A tyrosine in a loop offers a binder a broad ring to lean on and, beside it, backbone atoms to hydrogen-bond with. One such tyrosine marked the binding site on this target, an AlpA family phage regulatory protein from Gammaproteobacteria. The binder was a 121-residue nanobody. Every structure and binding change here came from computation, with nothing measured.

Target sequence: MKQANRYAPPRADERGALLCAYRESERFVKENERERITSISRTTWWRLEKAGQVPKRKRVGGSTVWLLSDILAWMQK

Starting nanobody: QVQLVETGGGSVQAGDSLTLSCAASERSFSLFIVGWYRQVPGKEREPVAALPNPEAFKNYADSVEGRFTISRDNAKNTMYLRMSSLKPEDTAVYYCAARHPLGKEPEDYYWGQGTQVTVSS

Backbone model:
Amino acid sequence: MKQANRYAPPRADERGALLCAYRESERFVKENERERITSISRTTWWRLEKAGQVPKRKRVGGSTVWLLSDILAWMQK
Amino acid sequence: QVQLVETGGGSVQAGDSLTLSCAASERSFSLFIVGWYRQVPGKEREPVAALPNPEAFKNYADSVEGRFTISRDNAKNTMYLRMSSLKPEDTAVYYCAARHPLGKEPEDYYWGQGTQVTVSS
Repeated sequence: MKQANRYAPPRADERGALLCAYRESERFVKENERERITSISRTTWWRLEKAGQVPKRKRVGGSTVWLLSDILAWMQK
Repeated sequence: QVQLVETGGGSVQAGDSLTLSCAASERSFSLFIVGWYRQVPGKEREPVAALPNPEAFKNYADSVEGRFTISRDNAKNTMYLRMSSLKPEDTAVYYCAARHPLGKEPEDYYWGQGTQVTVSS
């Protein structure tokens, strides 16, 4: 029995509340910081992303990034 | 400053189940990443289980995968470790730990005092 835990992005009001709780503003998080925050290797994170279980990456100016609020929301599950 | 207190340890027989609890003194505990570690006398502490989502990736030690489940109840400011199919090799002092995910210091871990789990064959 498996996957009830696919990642779904939070609603905008939930993002704001979460960022406020952490005393943060929305920002992009690059791969090194994503790994520090989550403690998950790049290889493992990529496999989880293919399975829909973590927030999807974005590409901005040649960099791979994630929204901070997505990472924090995922970590709250 | 976060104070963590483990409870639920004890002596059980191989094959039994046991649930450990970790209560936190800090209401913002829900903002922390949490985990369980264990230590056998004479050896270093080793990781056992951690959140974030343990079902989505391998954040359990290989020796406990499939038998232990970490969870948390933010309303109670408490984290749990459900241990099933216990083996004598699981005998150790179990510690809960917490860190702030956006902490800037390597030493941003907080530790409980530990609770003994003893599994007899």

Residues are numbered sequentially along each chain, without an antibody numbering scheme. In the starting model, that tyrosine, target Y22, met the nanobody's CDR1 and CDR3 loops, while CDR2 lay against target W74 and M75. Each design added substitutions to the current lead, meaning the best nanobody up to that point.

## Design 1: L31, R99 and P101

With L31->F, R99->P and P101->L, the predicted interaction lost a great deal of strength against the starting nanobody. Binder L31 and P101 had both rested on target Y22, and binder R99 had hydrogen-bonded to target R36, I37 and S39. Proline cannot replace those bonds, but the variant had no reliable binding geometry, so the cause stayed uncertain.

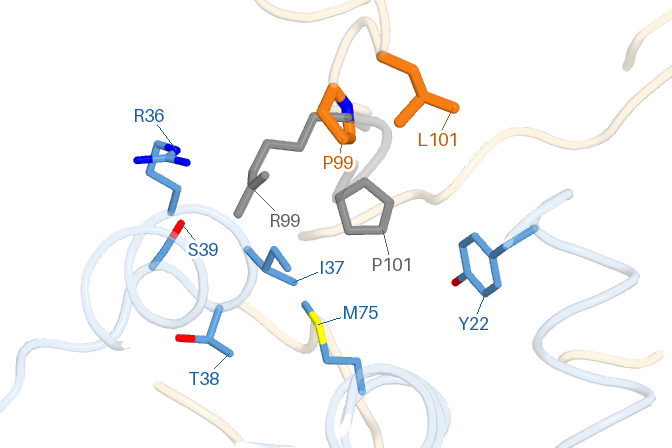
P101->L and R99->P, overlaid on the earlier pose near target Y22, I37 and S39, with old side chains gray, new ones orange and target residues blue. Each close-up shows one of several predicted models, with close polar atoms joined by dashes; the text follows the consensus of the predictions, so the two can differ.

## Design 2: S30 and F57

For S30->R with F57->Y, predicted affinity rose, and this became the current lead. In CDR1, position 30 kept its backbone hydrogen bond to target Q76. In CDR2, the tyrosine covered target I40, T44 and L48 as phenylalanine had, but no longer W74. These contacts did not explain the gain.

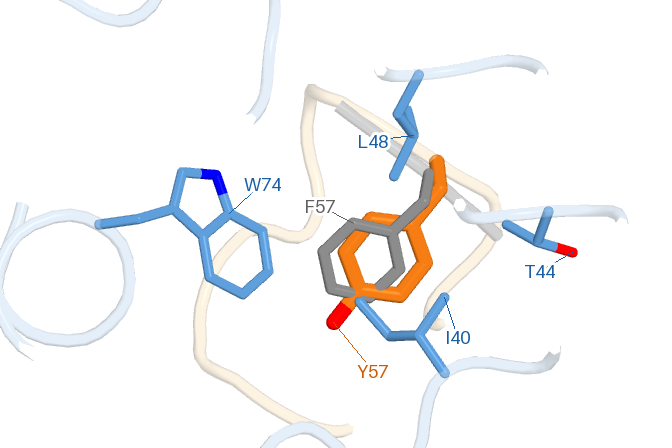
F57->Y beside target I40, T44, L48 and W74.

## Design 3: R30, F32 and Y57

R30->H, F32->Y and Y57->F together proved inconsequential in the calculation, and the lead stood. The bond to target Q76 survived, as one made through the binder's backbone well might. Position 32 had no lasting contact before or after, while F57 slipped off target I40, T44 and L48.

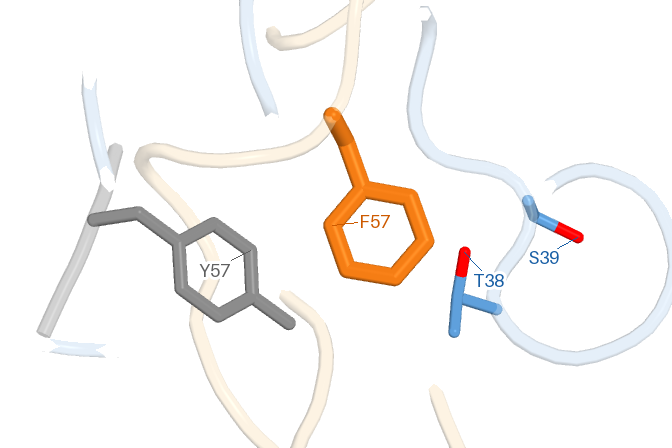
Y57->F near target T38 and S39, with the old binder overlaid on the new pose.

## Design 4: R30 and L31

R30->K with L31->S seemed to diminish predicted affinity sharply, and neither was kept. The variant could not be placed on the target with confidence. Lysine preserves arginine's charge, so the likelier culprit was the small, polar serine, replacing a leucine that had nestled against target A21 and Y22.

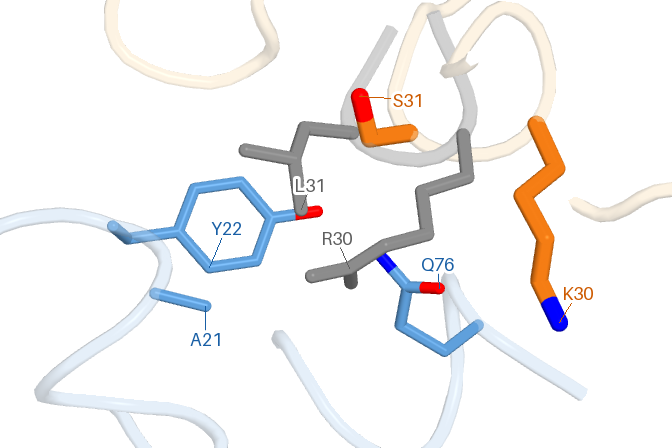
L31->S and R30->K near target A21, Y22 and Q76.

## Design 5: P52, P54 and H100

With P52->K, P54->A and H100->Y, predicted affinity went up substantially, and all three were carried forward. Binder K52 traded proline's contact with target W74 and M75 for a hydrogen bond to the backbone of target S39. Binder A54, where proline had made no steady contact, touched target Q76 and paired backbone to backbone with M75 and K77. Binder A56 also paired with K77.

Proline lacks a backbone NH and restricts a loop's shape, so removing it plausibly let CDR2 line up with the target's tail. In CDR3, Y100 stayed against target Y22 and added a hydrogen bond to its backbone. No one substitution could claim the gain.

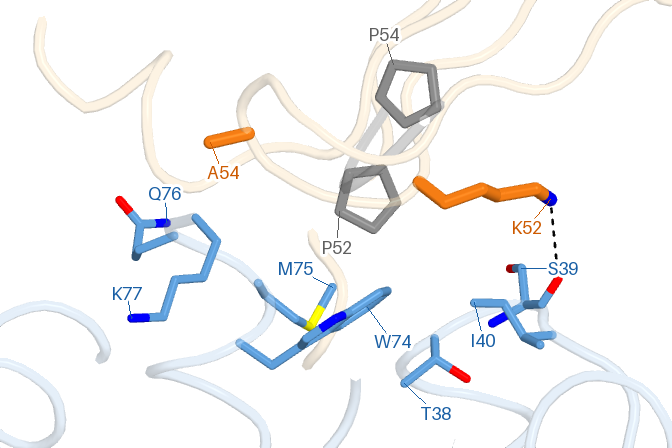
P52->K and P54->A near target S39 and W74 through K77.

## Design 6: R99 and Y100

The R99->W, Y100->F variant made a far weaker predicted interaction than the current lead and was dropped. No dependable pose emerged. The substitutions removed the polar groups that had bonded to target R36, I37, S39 and Y22, which probably contributed.

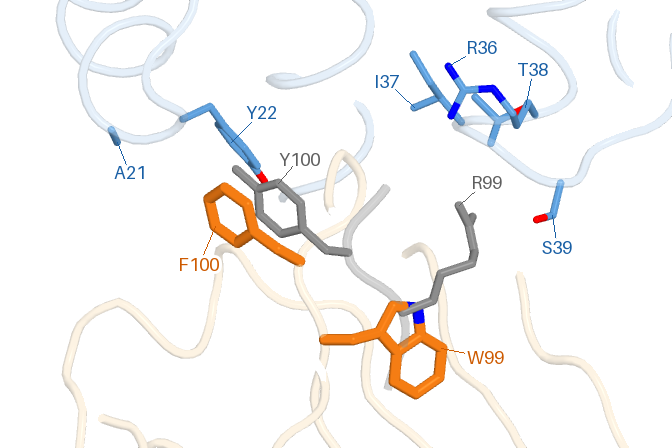
R99->W and Y100->F near target Y22 and R36 through S39.

## Design 7: E55, A56 and P101

For E55->V, A56->E and P101->A, computed affinity fell steeply, leaving the lead in place. Binder positions 55 and 56 lost their backbone bonds to target K77, and binder A54 lost its bond to target M75. The alanine at 101 still reached M75 but not target I37. Both the frayed pairing and the thinner hydrophobic contact may have mattered.

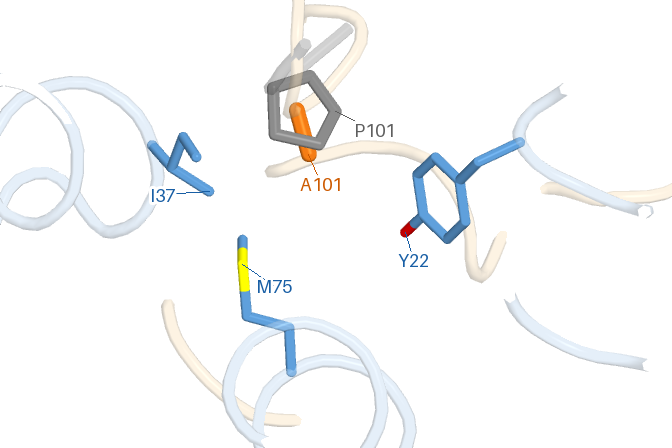
P101->A near target Y22, I37 and M75.

## Design 8: E55, A56 and Y57

The computed verdict on E55->Y, A56->G and Y57->F was detrimental, so none was retained. Binder Y55 kept its backbone bond to target K77, and the ring at 57 kept its neighbors. Binder G56, however, only grazed K77, suggesting that flexible glycine held the pairing less well than alanine.

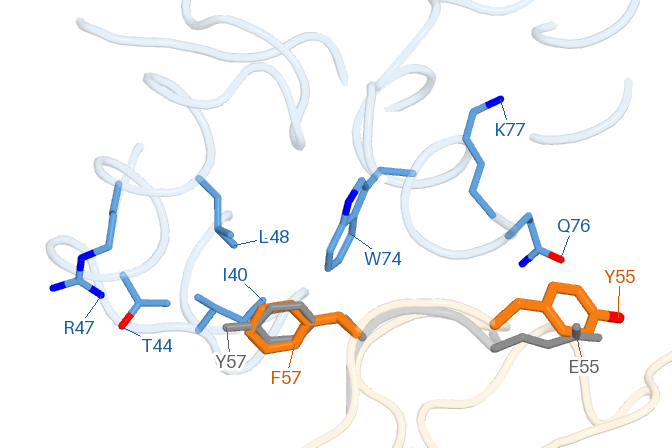
Y57->F and E55->Y near target I40, L48, W74 and K77.

## Design 9: Y100, P101 and L102

Y100->V, P101->I and L102->V appeared to cut modelled affinity severely and were discarded. This CDR3 stretch had covered target Y22, E24, I37, L72 and M75, whereas the variant found no convincing placement. All the replacements were hydrophobic, so greasiness alone was apparently no substitute for shape and hydrogen bonding.

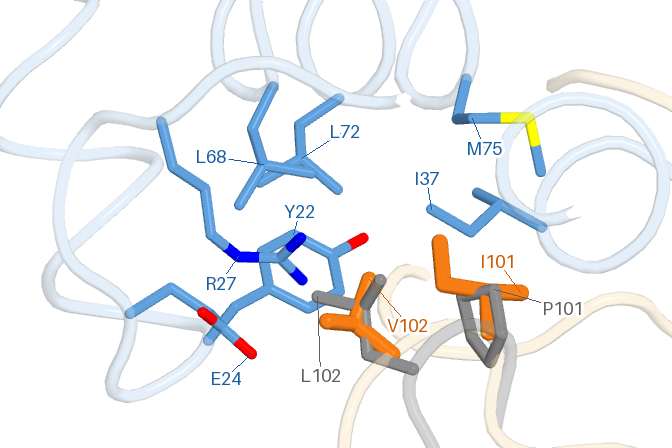
L102->V and P101->I near target Y22, E24, I37 and M75.

## Design 10: E55 and K104

With E55->H and K104->E, predicted affinity went up, giving a new lead. Binder H55 preserved the backbone bond to target K77 and also settled against that residue. Position 104, in CDR3, had no persistent contact in either form. The added packing may have helped, though a longer-range charge effect was also possible.

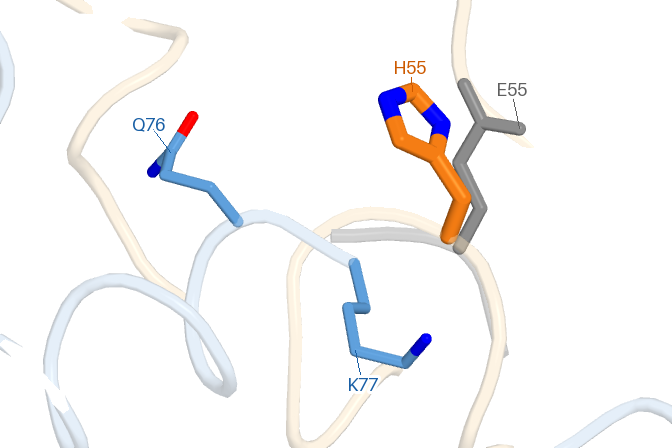
E55->H beside target Q76 and K77.

## Design 11: N53 and R99

With N53->D and R99->K, the modelled interaction lost much of its strength, and the lead held. Binder N53 had donated a hydrogen bond to the backbone of target W74. A charged aspartate side chain cannot do that, and D53 merely brushed the surface. Binder K99 still bonded to target S39 but missed the I37 backbone, and binder K52 and A54 lost bonds too. These conservative-looking swaps seemed to unsettle a wider network.

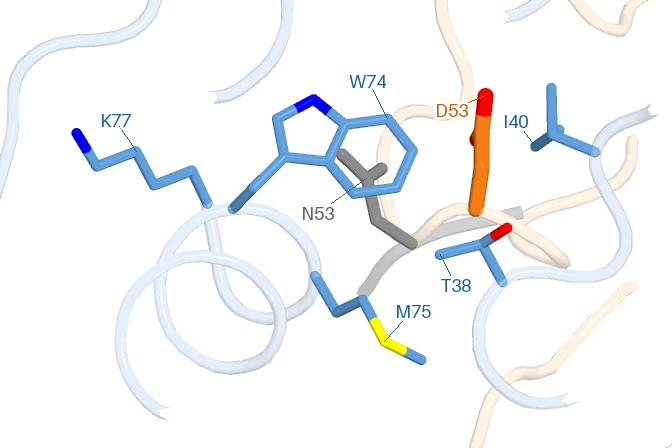
N53->D near target I40, W74 and M75.

## Design 12: A54 and Y100

For A54->Y with Y100->F, expected affinity fell far below that of the current lead. Binder Y54 retained its backbone bonds, but neighboring A56 lost its bond to target K77. Binder F100 still lay against target Y22 but, lacking a hydroxyl, could not bond to its backbone. Either loss could have been costly.

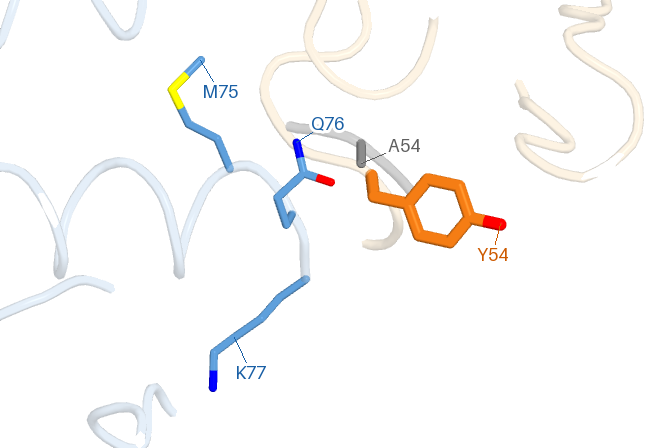
A54->Y beside target M75, Q76 and K77.

## Design 13: R30, I33 and R99

R30->E, I33->V and R99->V were predicted to be detrimental and were set aside. Even with its charge reversed, position 30 kept its backbone bond to target Q76. The shorter binder V33 scarcely reached target M75, and V99 gave up arginine's bonds to target I37 and S39, making the valines the likelier causes.

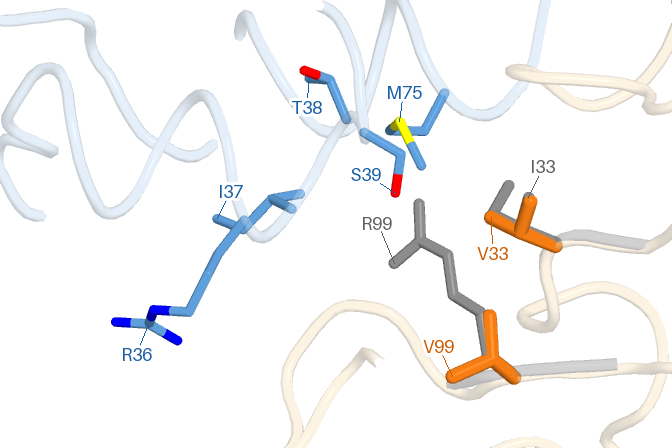
R99->V and I33->V near target I37, S39 and M75.

## Design 14: R30, N53 and Y100

R30->K, N53->K and Y100->W seemed to reduce computed affinity greatly, so the lead was unchanged. Binder K30 behaved as before, and K53 bonded to the backbone of target W74 and K77. Yet binder residues 54 to 56 all lost their pairing with K77, perhaps displaced by the long lysine. Binder W100 touched target Y22 without tyrosine's hydrogen bond.

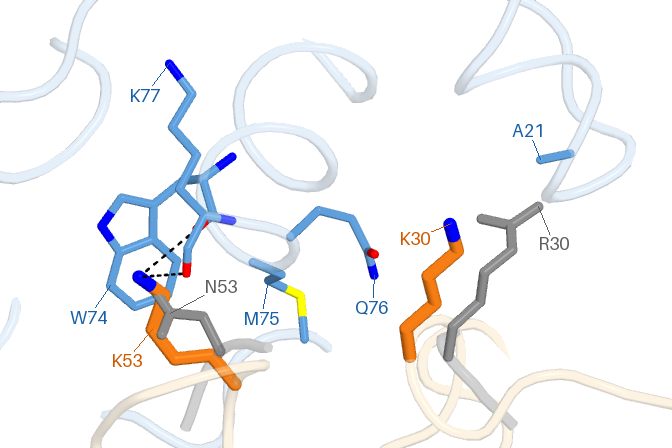
N53->K and R30->K near target A21 and W74 through K77.

## Design 15: N53, A54 and P101

With N53->T, A54->S and P101->D, predicted affinity went down a long way, and the design was dropped. There was no trustworthy pose to interpret. Plausibly, aspartate's charge suited target I37 and M75 poorly where proline had fitted, while the CDR2 changes disturbed bonding to the target's tail.

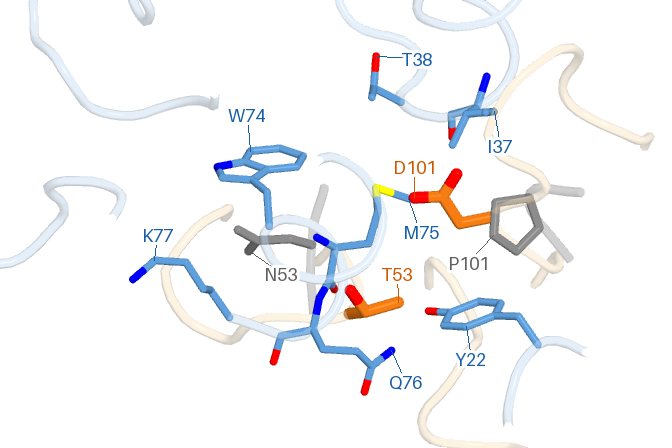
N53->T and P101->D, overlaid on the earlier pose near target I37, W74 and M75.

## Design 16: N53 and L102

The N53->S, L102->F variant lost predicted binding strength against the current lead. Binder F102 kept leucine's contacts with target Y22, E24 and I37 and extended to L68 and L72. The shorter binder S53 stayed against target W74 and M75 but lost the bond to the W74 backbone, which may have outweighed any benefit from the larger ring.

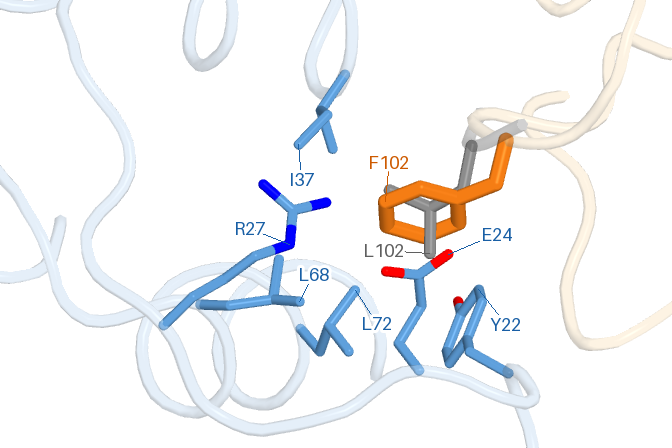
L102->F among target Y22, E24, I37, L68 and L72.

## Design 17: L31, N53 and A54

For L31->I, N53->G and A54->V, modelled affinity fell heavily, and none was kept. Binder I31 held target Y22 but lost A21. Without a side chain, binder G53 let go of target W74, and positions 54 and 56 stopped bonding to target K77. The damage appeared to span both CDR1 and CDR2.

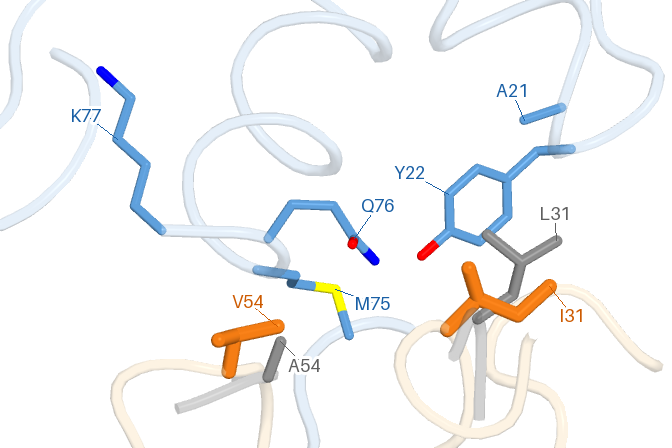
A54->V and L31->I near target A21, Y22 and M75 through K77.

## What the predictions favored

Design 10 was the best overall, with far stronger predicted binding than the start and a confidently modelled interface. It carried S30->R, P52->K, P54->A, E55->H, F57->Y, H100->Y and K104->E.

Final nanobody: QVQLVETGGGSVQAGDSLTLSCAASERSFRLFIVGWYRQVPGKEREPVAALKNAHAYKNYADSVEGRFTISRDNAKNTMYLRMSSLKPEDTAVYYCAARYPLGEEPEDYYWGQGTQVTVSS

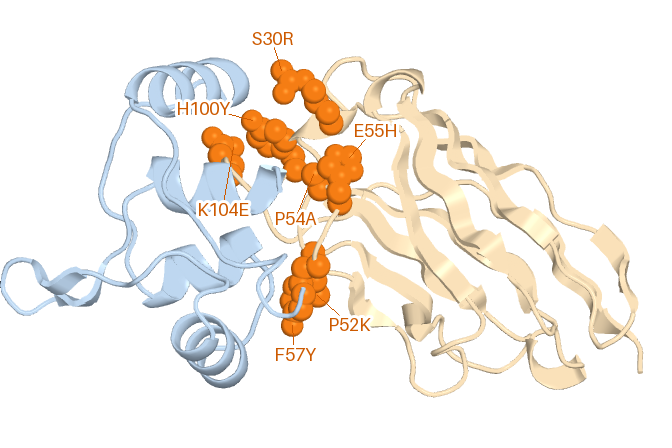
The whole final complex, with the target pale blue, the binder pale orange and side chains that differ from the start as orange spheres.

The predictions favored a CDR2 whose backbone, at positions 54 to 56, paired with target M75 and K77. That arrangement fared best with small alanines at 54 and 56, histidine at 55, and asparagine at 53 donating a hydrogen bond to target W74. On either side, binder K52 reached target S39, and an aromatic ring at 57 covered target I40 and L48.

In CDR3, they favored arginine at 99 for bonding to target I37 and S39, and tyrosine at 100 for both packing and hydrogen bonding at target Y22. Binder L31, I33, P101 and L102 supplied nonpolar cover across target Y22, I37 and M75. Position 30 bonded through its backbone and kept that contact with quite different side chains.

Because substitutions always came in groups, these preferences remained inferences. Still, every design that replaced binder L31, N53, A56, R99, Y100 or P101 had weaker predicted binding. The changes to avoid were those that removed a hydrogen-bond donor, reshaped the hydrophobic fit around target Y22 and M75, or pulled CDR2 out of step with the target's tail.